The helical face of thioredoxin from Cyanophyceae posed a mixed chemical problem. Hydrophobic side chains lay among acidic and basic ones, and an antibody Fv had to accommodate all of them within one footprint. Every complex described here was modelled and every binding outcome predicted from those models, with nothing measured.

The target sequence was: MMLSVNNHNFSHVVLESPNPVLVNFWAPWCGLCLLINPFLHKIQNEWDGPLEVVSINADQNFQLANTYRLKNLPTLILFNEGKIIHRIEEIKGRDELIQQLHCVKVNSLPKSA

The starting Fv was: VH: QVQLQESGPGLVKPSETLSLTCTVSGFSISNSELHWVRQAPGKGLEWLGVIYLSPIINYNTPFTSRLTISVDTSKNQFSLKLSSVTAADTAVYYCARSGLFGFKHWGQGTLVTVSS VL: EIVLTQSPDFQSVTPKEKVTITCRASQSIRSFLHWYQQKPDQSPKLLIKHADDLESGIPSRFSGSGSGTDFTLTINSLEAEDAATYYCQQESNLRFTFGQGTKLEIK

Predicted structure:
């Protein structure tokens, strides 16, 4: 079960995190959101290096959804040091999601010690 | 430490069911992609199937009618049953766990011989 | 079904030489191709993941390249301990296939 984040704790959990944070914006009515959940758990468990994976219910956190200009769900946003380093707005499947995150890790994030 | 260990009978009679168990430790079985792979003596590796969160199961096509992979999360075990075996099913059977890419962790393998 | 064909099946090589092993997929698998080393009576060991990403703890003399259908494993300056059988493996939508293997002997 991924940590659930809301308007009240977003800054502390995401923006002030010492680790990269992958934020999953979802909603209960979004079938694809529910289908990718196992893959997000796999990413959290198998990532080589520190990574936090958290979820935000976009229906209950309209201010955050507006701030990050969500166009569809699911939307994944990777933060590091309080800055957005990648957005994934159209998820086509497991392989594509994992490949995108791998490329970002290689090009944009520090390697695990 | 991540560990996987195969167990089961080393000898199975033709037409019977081959049954193996893989016991895991050092990780949560619930969040893992878990595989069975076999290798006939002197031959290459053959992927048999994967289970992930129990509702997601894929089998290699030749085995879809004979193969069952299942998980028991309370025992940290997952299992293989292969029905109607013949001598062609004689092999070393491995359990394995995949990472984001590739099979990172393997059991030691267990030889199963199908013979009268 | 995706078929992986390795070449060569067998190669006898001199230490310190550069060795190249190829893997060809019957259809595009993008970069979802992994390489394994297996020594006699041992479990396979992951060497290269996602075509070119060296697994932690693997010597830098191993490298991978390719995408789509044509992939290569390279061993620069072969060592005696590299005598083994090498397998490529693809994955697509949680389905997996191995190549037939390439046996390297050192002479």

Numbering is sequential along each chain and follows no antibody scheme. Binder residues carry VH or VL, and residues without a prefix belong to the target. Each candidate was made from the template, the best design so far, and compared with it.

The predicted grip of the VL R30->G variant on the target loosened sharply. In the starting Fv, this CDR-L1 arginine formed salt bridges with D95 and E96, and with glycine there the complex could not be modelled reliably. The loss of a positive partner for those acids was the likely cause.

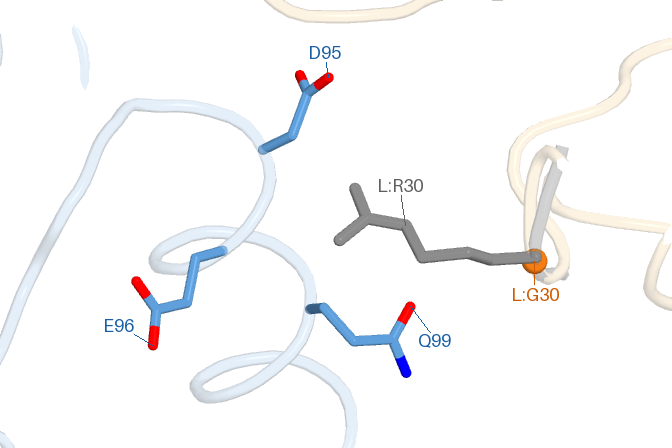
VL R30->G is shown with the old side chain in gray, the new residue in orange, and target D95, E96 and Q99 in blue. These views use one predicted model apiece and draw its polar contacts as dashes; the text goes by what most predictions agree on, which may be fewer bonds.

The VH N31->Y variant, set against the template, was a stronger predicted binder. The CDR-H1 asparagine had only grazed H41 and N45, whereas tyrosine lay against H41. Its larger aromatic side chain probably turned a marginal approach into useful packing. This candidate became the template.

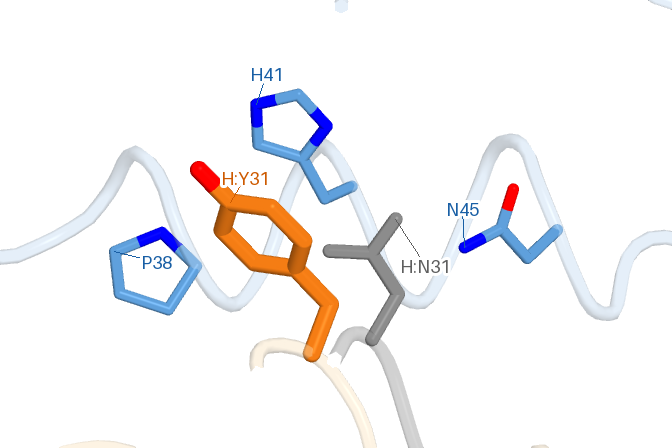
VH N31->Y is shown beside target P38, H41 and N45.

When it came to VH S98->Q, predicted binding got much worse. The CDR-H3 serine had sat at the fringe of K42 and E46, and the glutamine variant found no convincing placement on the target. Such faint original contacts did not explain so large a loss.

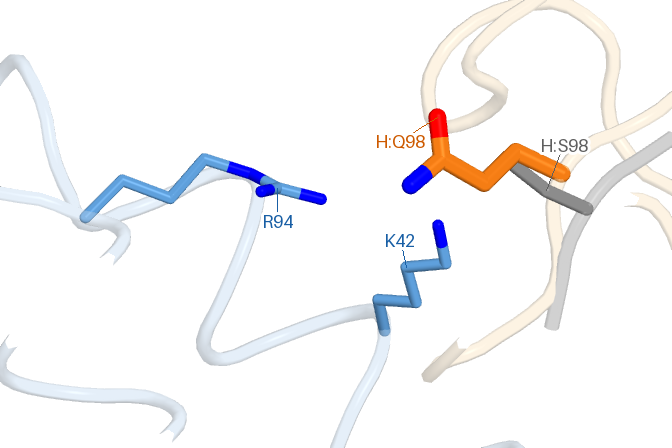
VH S98->Q is shown near target K42 and R94.

With VH F101->L + VL F32->L + VL D53->E + VL L94->W, the modelled grip tightened. VH L101 in CDR-H3 kept the phenylalanine's contact with I98 but left H102, while VL L32 in CDR-L1 stayed against D95 and exchanged Q99 for I98. In CDR-L2, the aspartate had scarcely reached H102, but the longer VL E53 formed a salt bridge with K105. VL W94 in CDR-L3 rested on R94 as the leucine had, now offering an aromatic face, which generally suits arginine.

Nearby, VH L100 traded I98 for F39 and gained a backbone hydrogen bond to K42, while VH Y31 left H41 and VH E33 lost its salt bridge to R94. No single substitution could take the credit, and all four were carried into the new template.

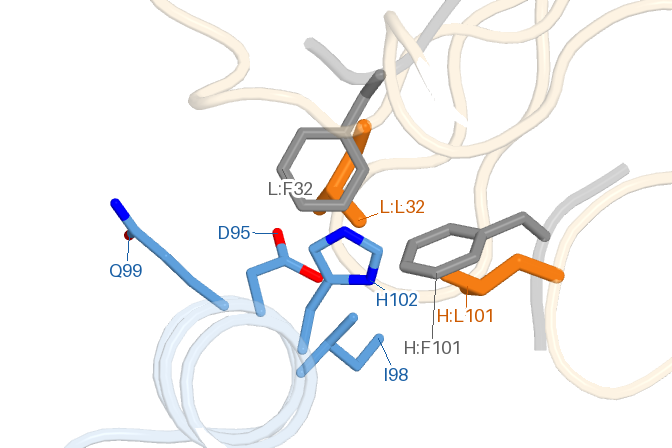
VL F32->L and VH F101->L are shown with target D95, I98, Q99 and H102.

Set against that template, VH S32->A + VH Y52->L + VH L53->S + VL R30->G was a weaker predicted binder. VH position 32 made no lasting contact in either form. In CDR-H2, VH L52 still touched P38 but lacked the tyrosine's hydrogen bonds to the backbone of P38 and K42, and VH S53 only brushed the P38 ring that leucine had covered. VL G30 gave up the arginine's contacts with D95, E96 and Q99, and the salt bridge from VL E53 to K105 also disappeared. Trimming several side chains probably removed too much interface, though their shares could not be separated.

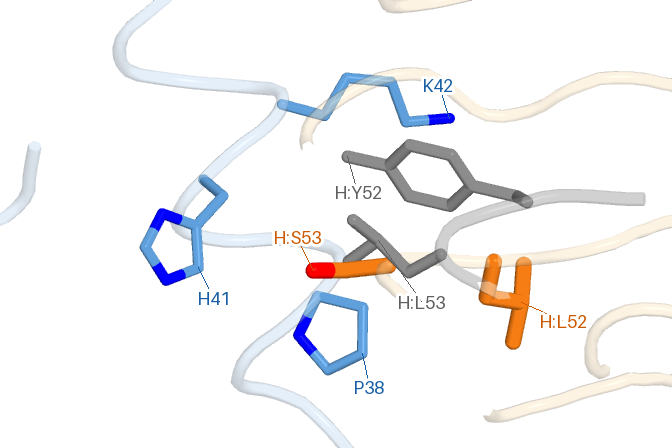
VH Y52->L and VH L53->S are shown with target P38, H41 and K42.

As for VL S92->R, computed binding got worse. The CDR-L3 serine had hydrogen-bonded to D95, whereas arginine hardly touched it. An opposite charge was apparently no replacement for a well-placed hydrogen bond.

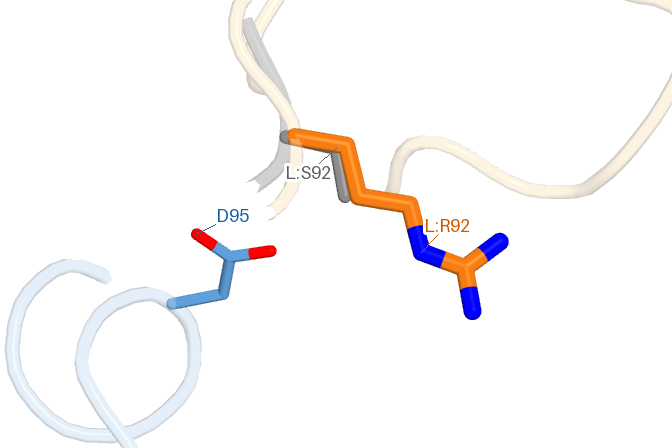
VL S92->R is shown beside target D95.

The predicted grip of the VL N93->G variant loosened. This CDR-L3 position bonded to D95 through its backbone both before and after, so the direct contacts did not account for the result. Glycine may have made the loop more flexible and costlier to hold in place.

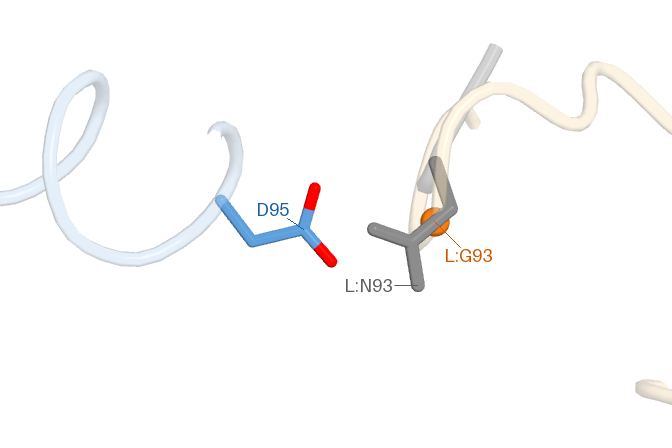
VL N93->G is shown beside target D95.

The VH S54->N variant was predicted to bind about as well as the template. Neither serine nor asparagine at this CDR-H2 position touched the target consistently, which probably made the polar exchange harmless. It was not carried forward.

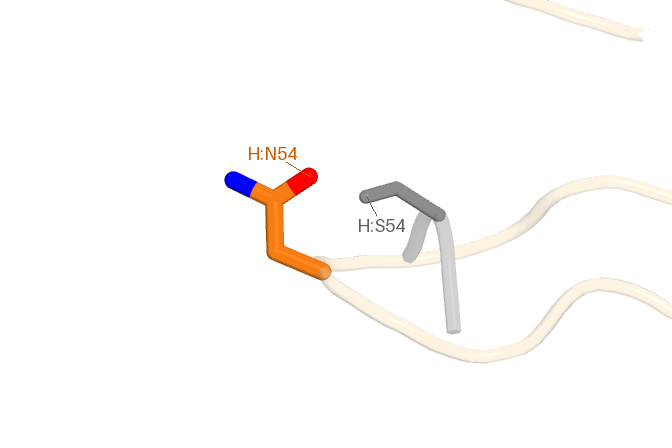
VH S54->N is shown with no target residue close enough to be drawn.

When it came to VH S98->A, predicted binding stayed about where it was. Serine had skimmed K42 and E46, and alanine skimmed only K42. The hydroxyl seemed to contribute little, and the template was left unchanged.

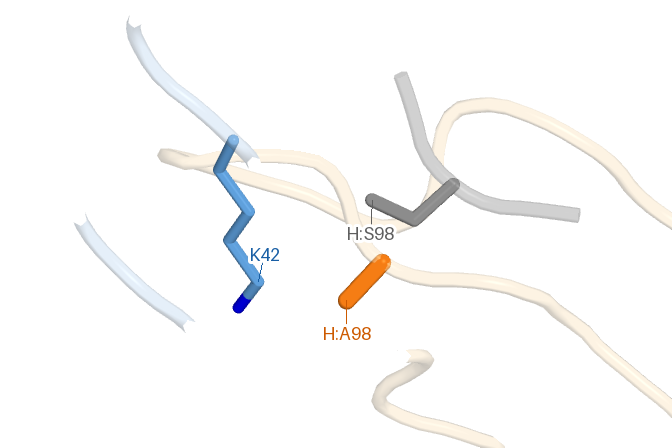
VH S98->A is shown near target K42.

With VH Y52->L + VH L53->G + VH L101->P + VL N93->G, the modelled grip neither tightened nor loosened appreciably. VH L52 kept contact with P38 but lost the tyrosine's hydrogen bonds, VH G53 let go of P38, and VH P101 let go of I98. VL G93 preserved the backbone bond to D95. Meanwhile VH Y31 settled against P38 and H41, and VH E33 switched its salt bridge from K42 to R94. These adjustments may have offset the losses, even though VL N93->G had been unfavorable alone. None of the four substitutions was kept.

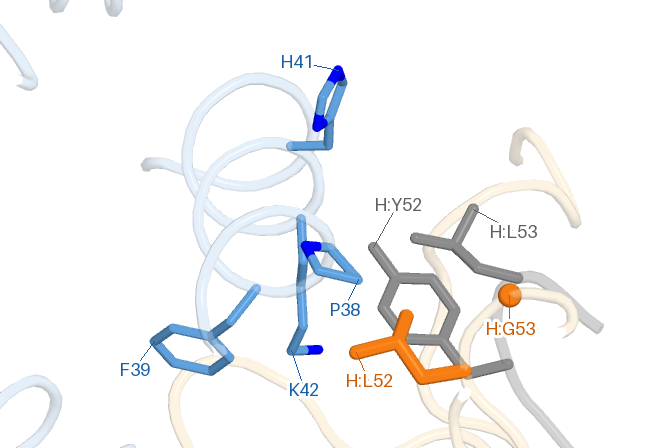
VH Y52->L and VH L53->G are shown with target P38, F39, H41 and K42.

The VH S98->Y + VH G99->S + VL L32->R + VL E53->R variant, set against the template, was a far weaker predicted binder. It gave no dependable complex, so only the old contacts offered clues. VH G99 had made a backbone hydrogen bond to K42, VL L32 had lain against D95 and I98, and VL E53 had paired with K105. Reversing the charge opposite K105 and putting a charge beside I98 were both plausible liabilities, but the CDR-H3 substitutions could also have contributed.

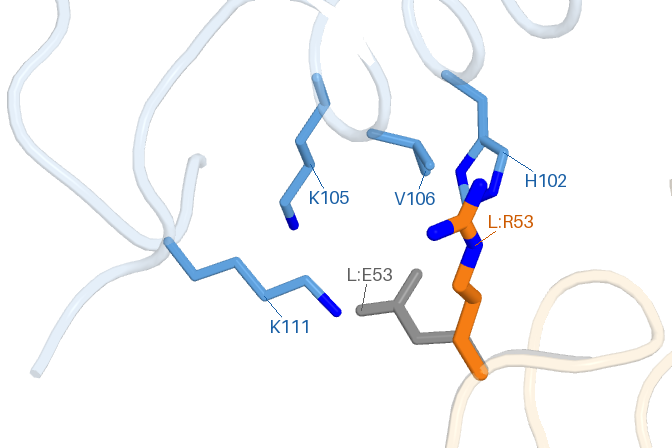
VL E53->R is shown with target H102, K105, V106 and K111, with the variant laid onto the earlier design's pose.

As for VL W94->E, computed binding got worse. Glutamate still lay against R94 but formed no salt bridge with it, and across the interface VH Y52 lost its hydrogen bonds to P38 and K42. The broad indole surface seemed to suit this spot better than a nominally complementary charge.

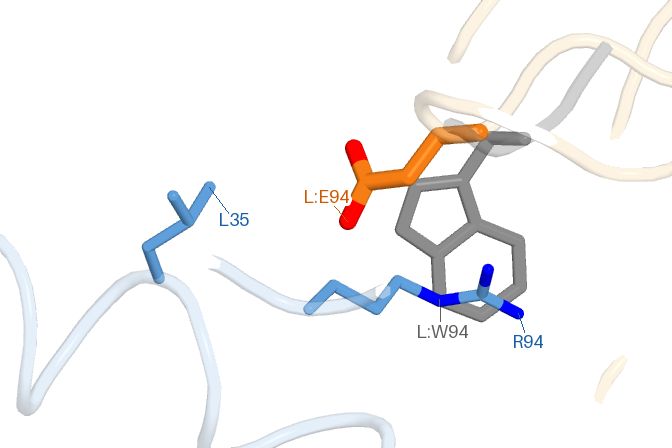
VL W94->E is shown with target L35 and R94.

The predicted grip of the VL S92->H variant was essentially unchanged. Histidine preserved the hydrogen bond to D95 that arginine had lost, suggesting that this bond mattered more than small size. The Fv did shift on the target, bringing VH Y31 against N37 and H41 and VH E33 into a salt bridge with R94, while VH Y52 lost its hydrogen bonds. The template kept its serine.

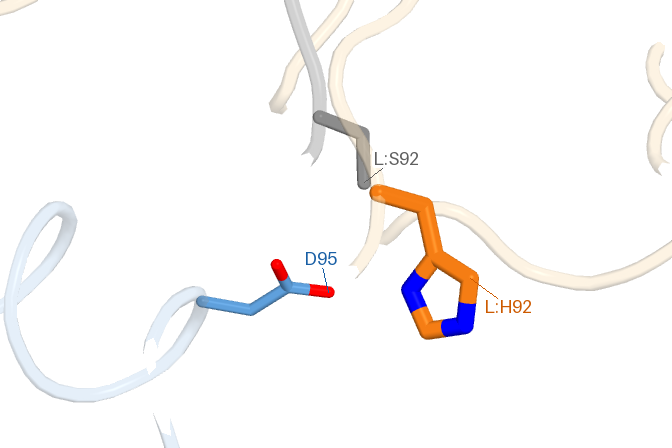
VL S92->H is shown beside target D95.

Set against the template, VH R97->P was a weaker predicted binder. The arginine at the base of CDR-H3 had formed a salt bridge with E46, while proline made no lasting contact, and VH Y52 again lost its hydrogen bonds. A new backbone bond from VH L100 to E46 apparently did not make up for the missing charge, or for any strain that proline placed on the loop.

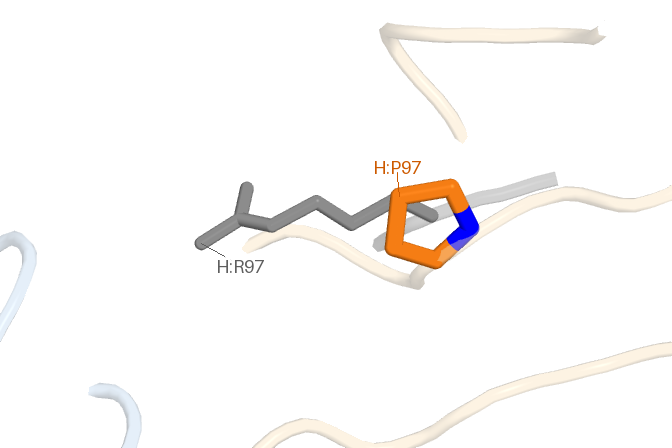
VH R97->P is shown with the old binder laid onto the new pose and no target residue close enough to be drawn.

When it came to VL R30->G, now made alone on the current template, predicted binding got worse. Here the arginine had stretched along D95, E96 and Q99 and hydrogen-bonded to Q99, all of which glycine gave up. The penalty was smaller than in the starting Fv, but both results pointed to the value of a long, basic side chain over this acidic patch.

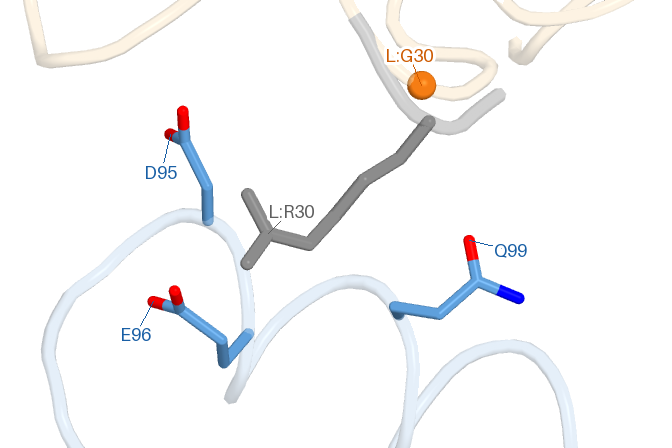
VL R30->G is shown with target D95, E96 and Q99.

The modelled grip of the VL L32->F variant loosened greatly. Leucine had fitted against D95 and I98, and with phenylalanine the Fv could no longer be placed with confidence. Yet the starting Fv had accommodated this very residue. The substitutions adopted since then had perhaps changed the local packing enough to leave no room for the ring.

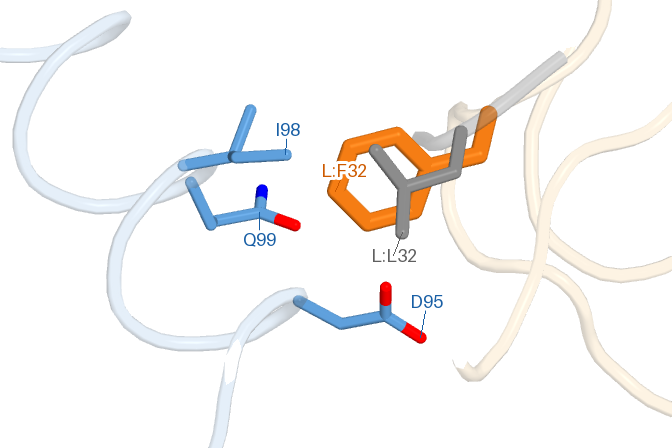
VL L32->F is shown with target D95, I98 and Q99.

The VH L100->N variant was a far weaker predicted binder than the template. This CDR-H3 leucine had nestled among F39, K42, I43, E46 and W47, with its backbone hydrogen-bonded to K42. The asparagine variant yielded no trustworthy complex. Since the two side chains are similar in size, the likely problem was a polar amide in largely nonpolar surroundings.

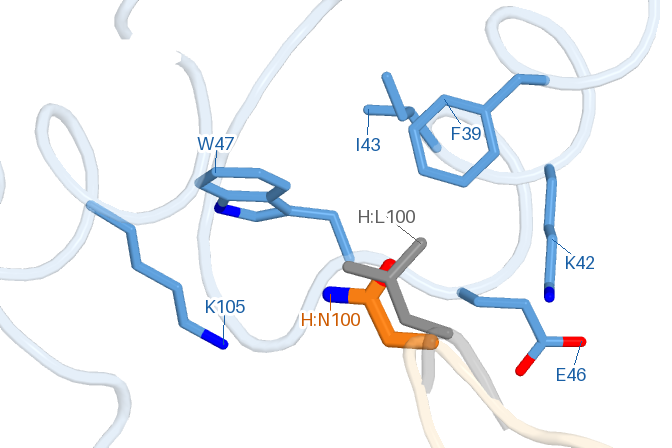
VH L100->N is shown with target F39, K42, I43, E46, W47 and K105, with the variant laid onto the earlier design's pose.

As for VH S98->K, computed binding got better. Serine had only skimmed K42 and E46, and lysine brought its positive charge close to K42 and R94, which would ordinarily be repulsive. Its own contacts therefore did not explain the gain, or why glutamine had fared so badly on an earlier template. The benefit may have come from rearrangement elsewhere. VH Y31 regained H41, VH L100 made a backbone hydrogen bond to E46, and VH Y52 moved against F39 while giving up its bonds to P38 and K42. This candidate became the template.

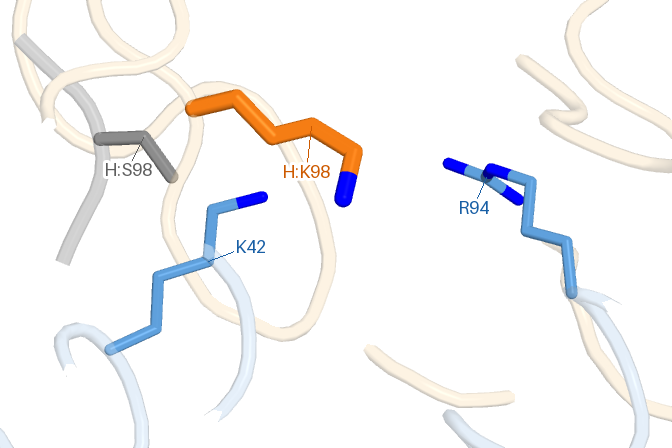
VH S98->K is shown near target K42 and R94.

That design was the best overall and was predicted to bind far better than the starting Fv. It carried VH N31->Y + VH S98->K + VH F101->L + VL F32->L + VL D53->E + VL L94->W, and its interface was modelled with confidence.

Its sequence was: VH: QVQLQESGPGLVKPSETLSLTCTVSGFSISYSELHWVRQAPGKGLEWLGVIYLSPIINYNTPFTSRLTISVDTSKNQFSLKLSSVTAADTAVYYCARKGLLGFKHWGQGTLVTVSS VL: EIVLTQSPDFQSVTPKEKVTITCRASQSIRSLLHWYQQKPDQSPKLLIKHADELESGIPSRFSGSGSGTDFTLTINSLEAEDAATYYCQQESNWRFTFGQGTKLEIK

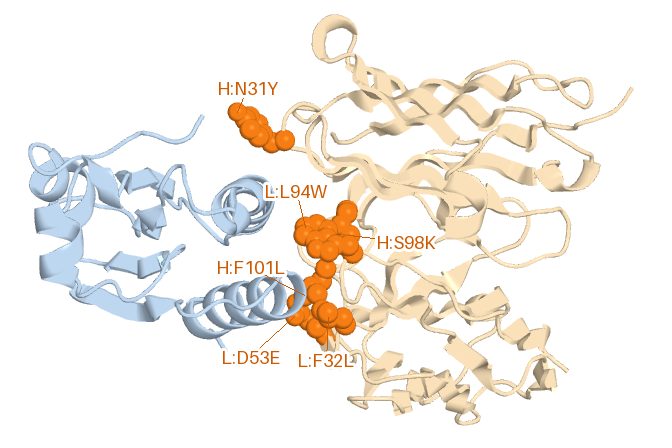
The whole final complex is shown with the target in pale blue, the binder in pale orange, and side chains that differ from the start as orange spheres.

Taken together, the predictions favored hydrophobic cover for the target's nonpolar side chains. In the final model, VH L100 lay against I98, L101 and H102 of the target, a different set of neighbors from before, with VH L101 alongside on I98 and H102. Aromatic residues covered the rest: VH Y31 on H41, VH Y52 on P38 and F39, and VL W94 on L35, F39 and R94.

Around that packing, they favored well-placed polar partners, especially near D95. These were a long, basic VL R30, a hydrogen-bonding serine or histidine at VL 92, and the backbone of VL N93, with leucine beside them at VL 32. VH E33, VL E91 and VH K104 made salt bridges with K42, R94 and E46 respectively, and VL E53 hydrogen-bonded to H102, though none of these was tested alone. VH 54 tolerated a polar exchange, and lysine did best at VH 98 for reasons that remained unclear.

The predictions argued against a polar amide at VH 100, proline at VH 97, glutamine at VH 98, glycine at VL 30 or on its own at VL 93, and a return to phenylalanine at VL 32 once the other substitutions were in place. They also disfavored arginine at VL 92 and glutamate at VL 94, where an opposite charge nearby seemed to count for less than the fit of the side chain.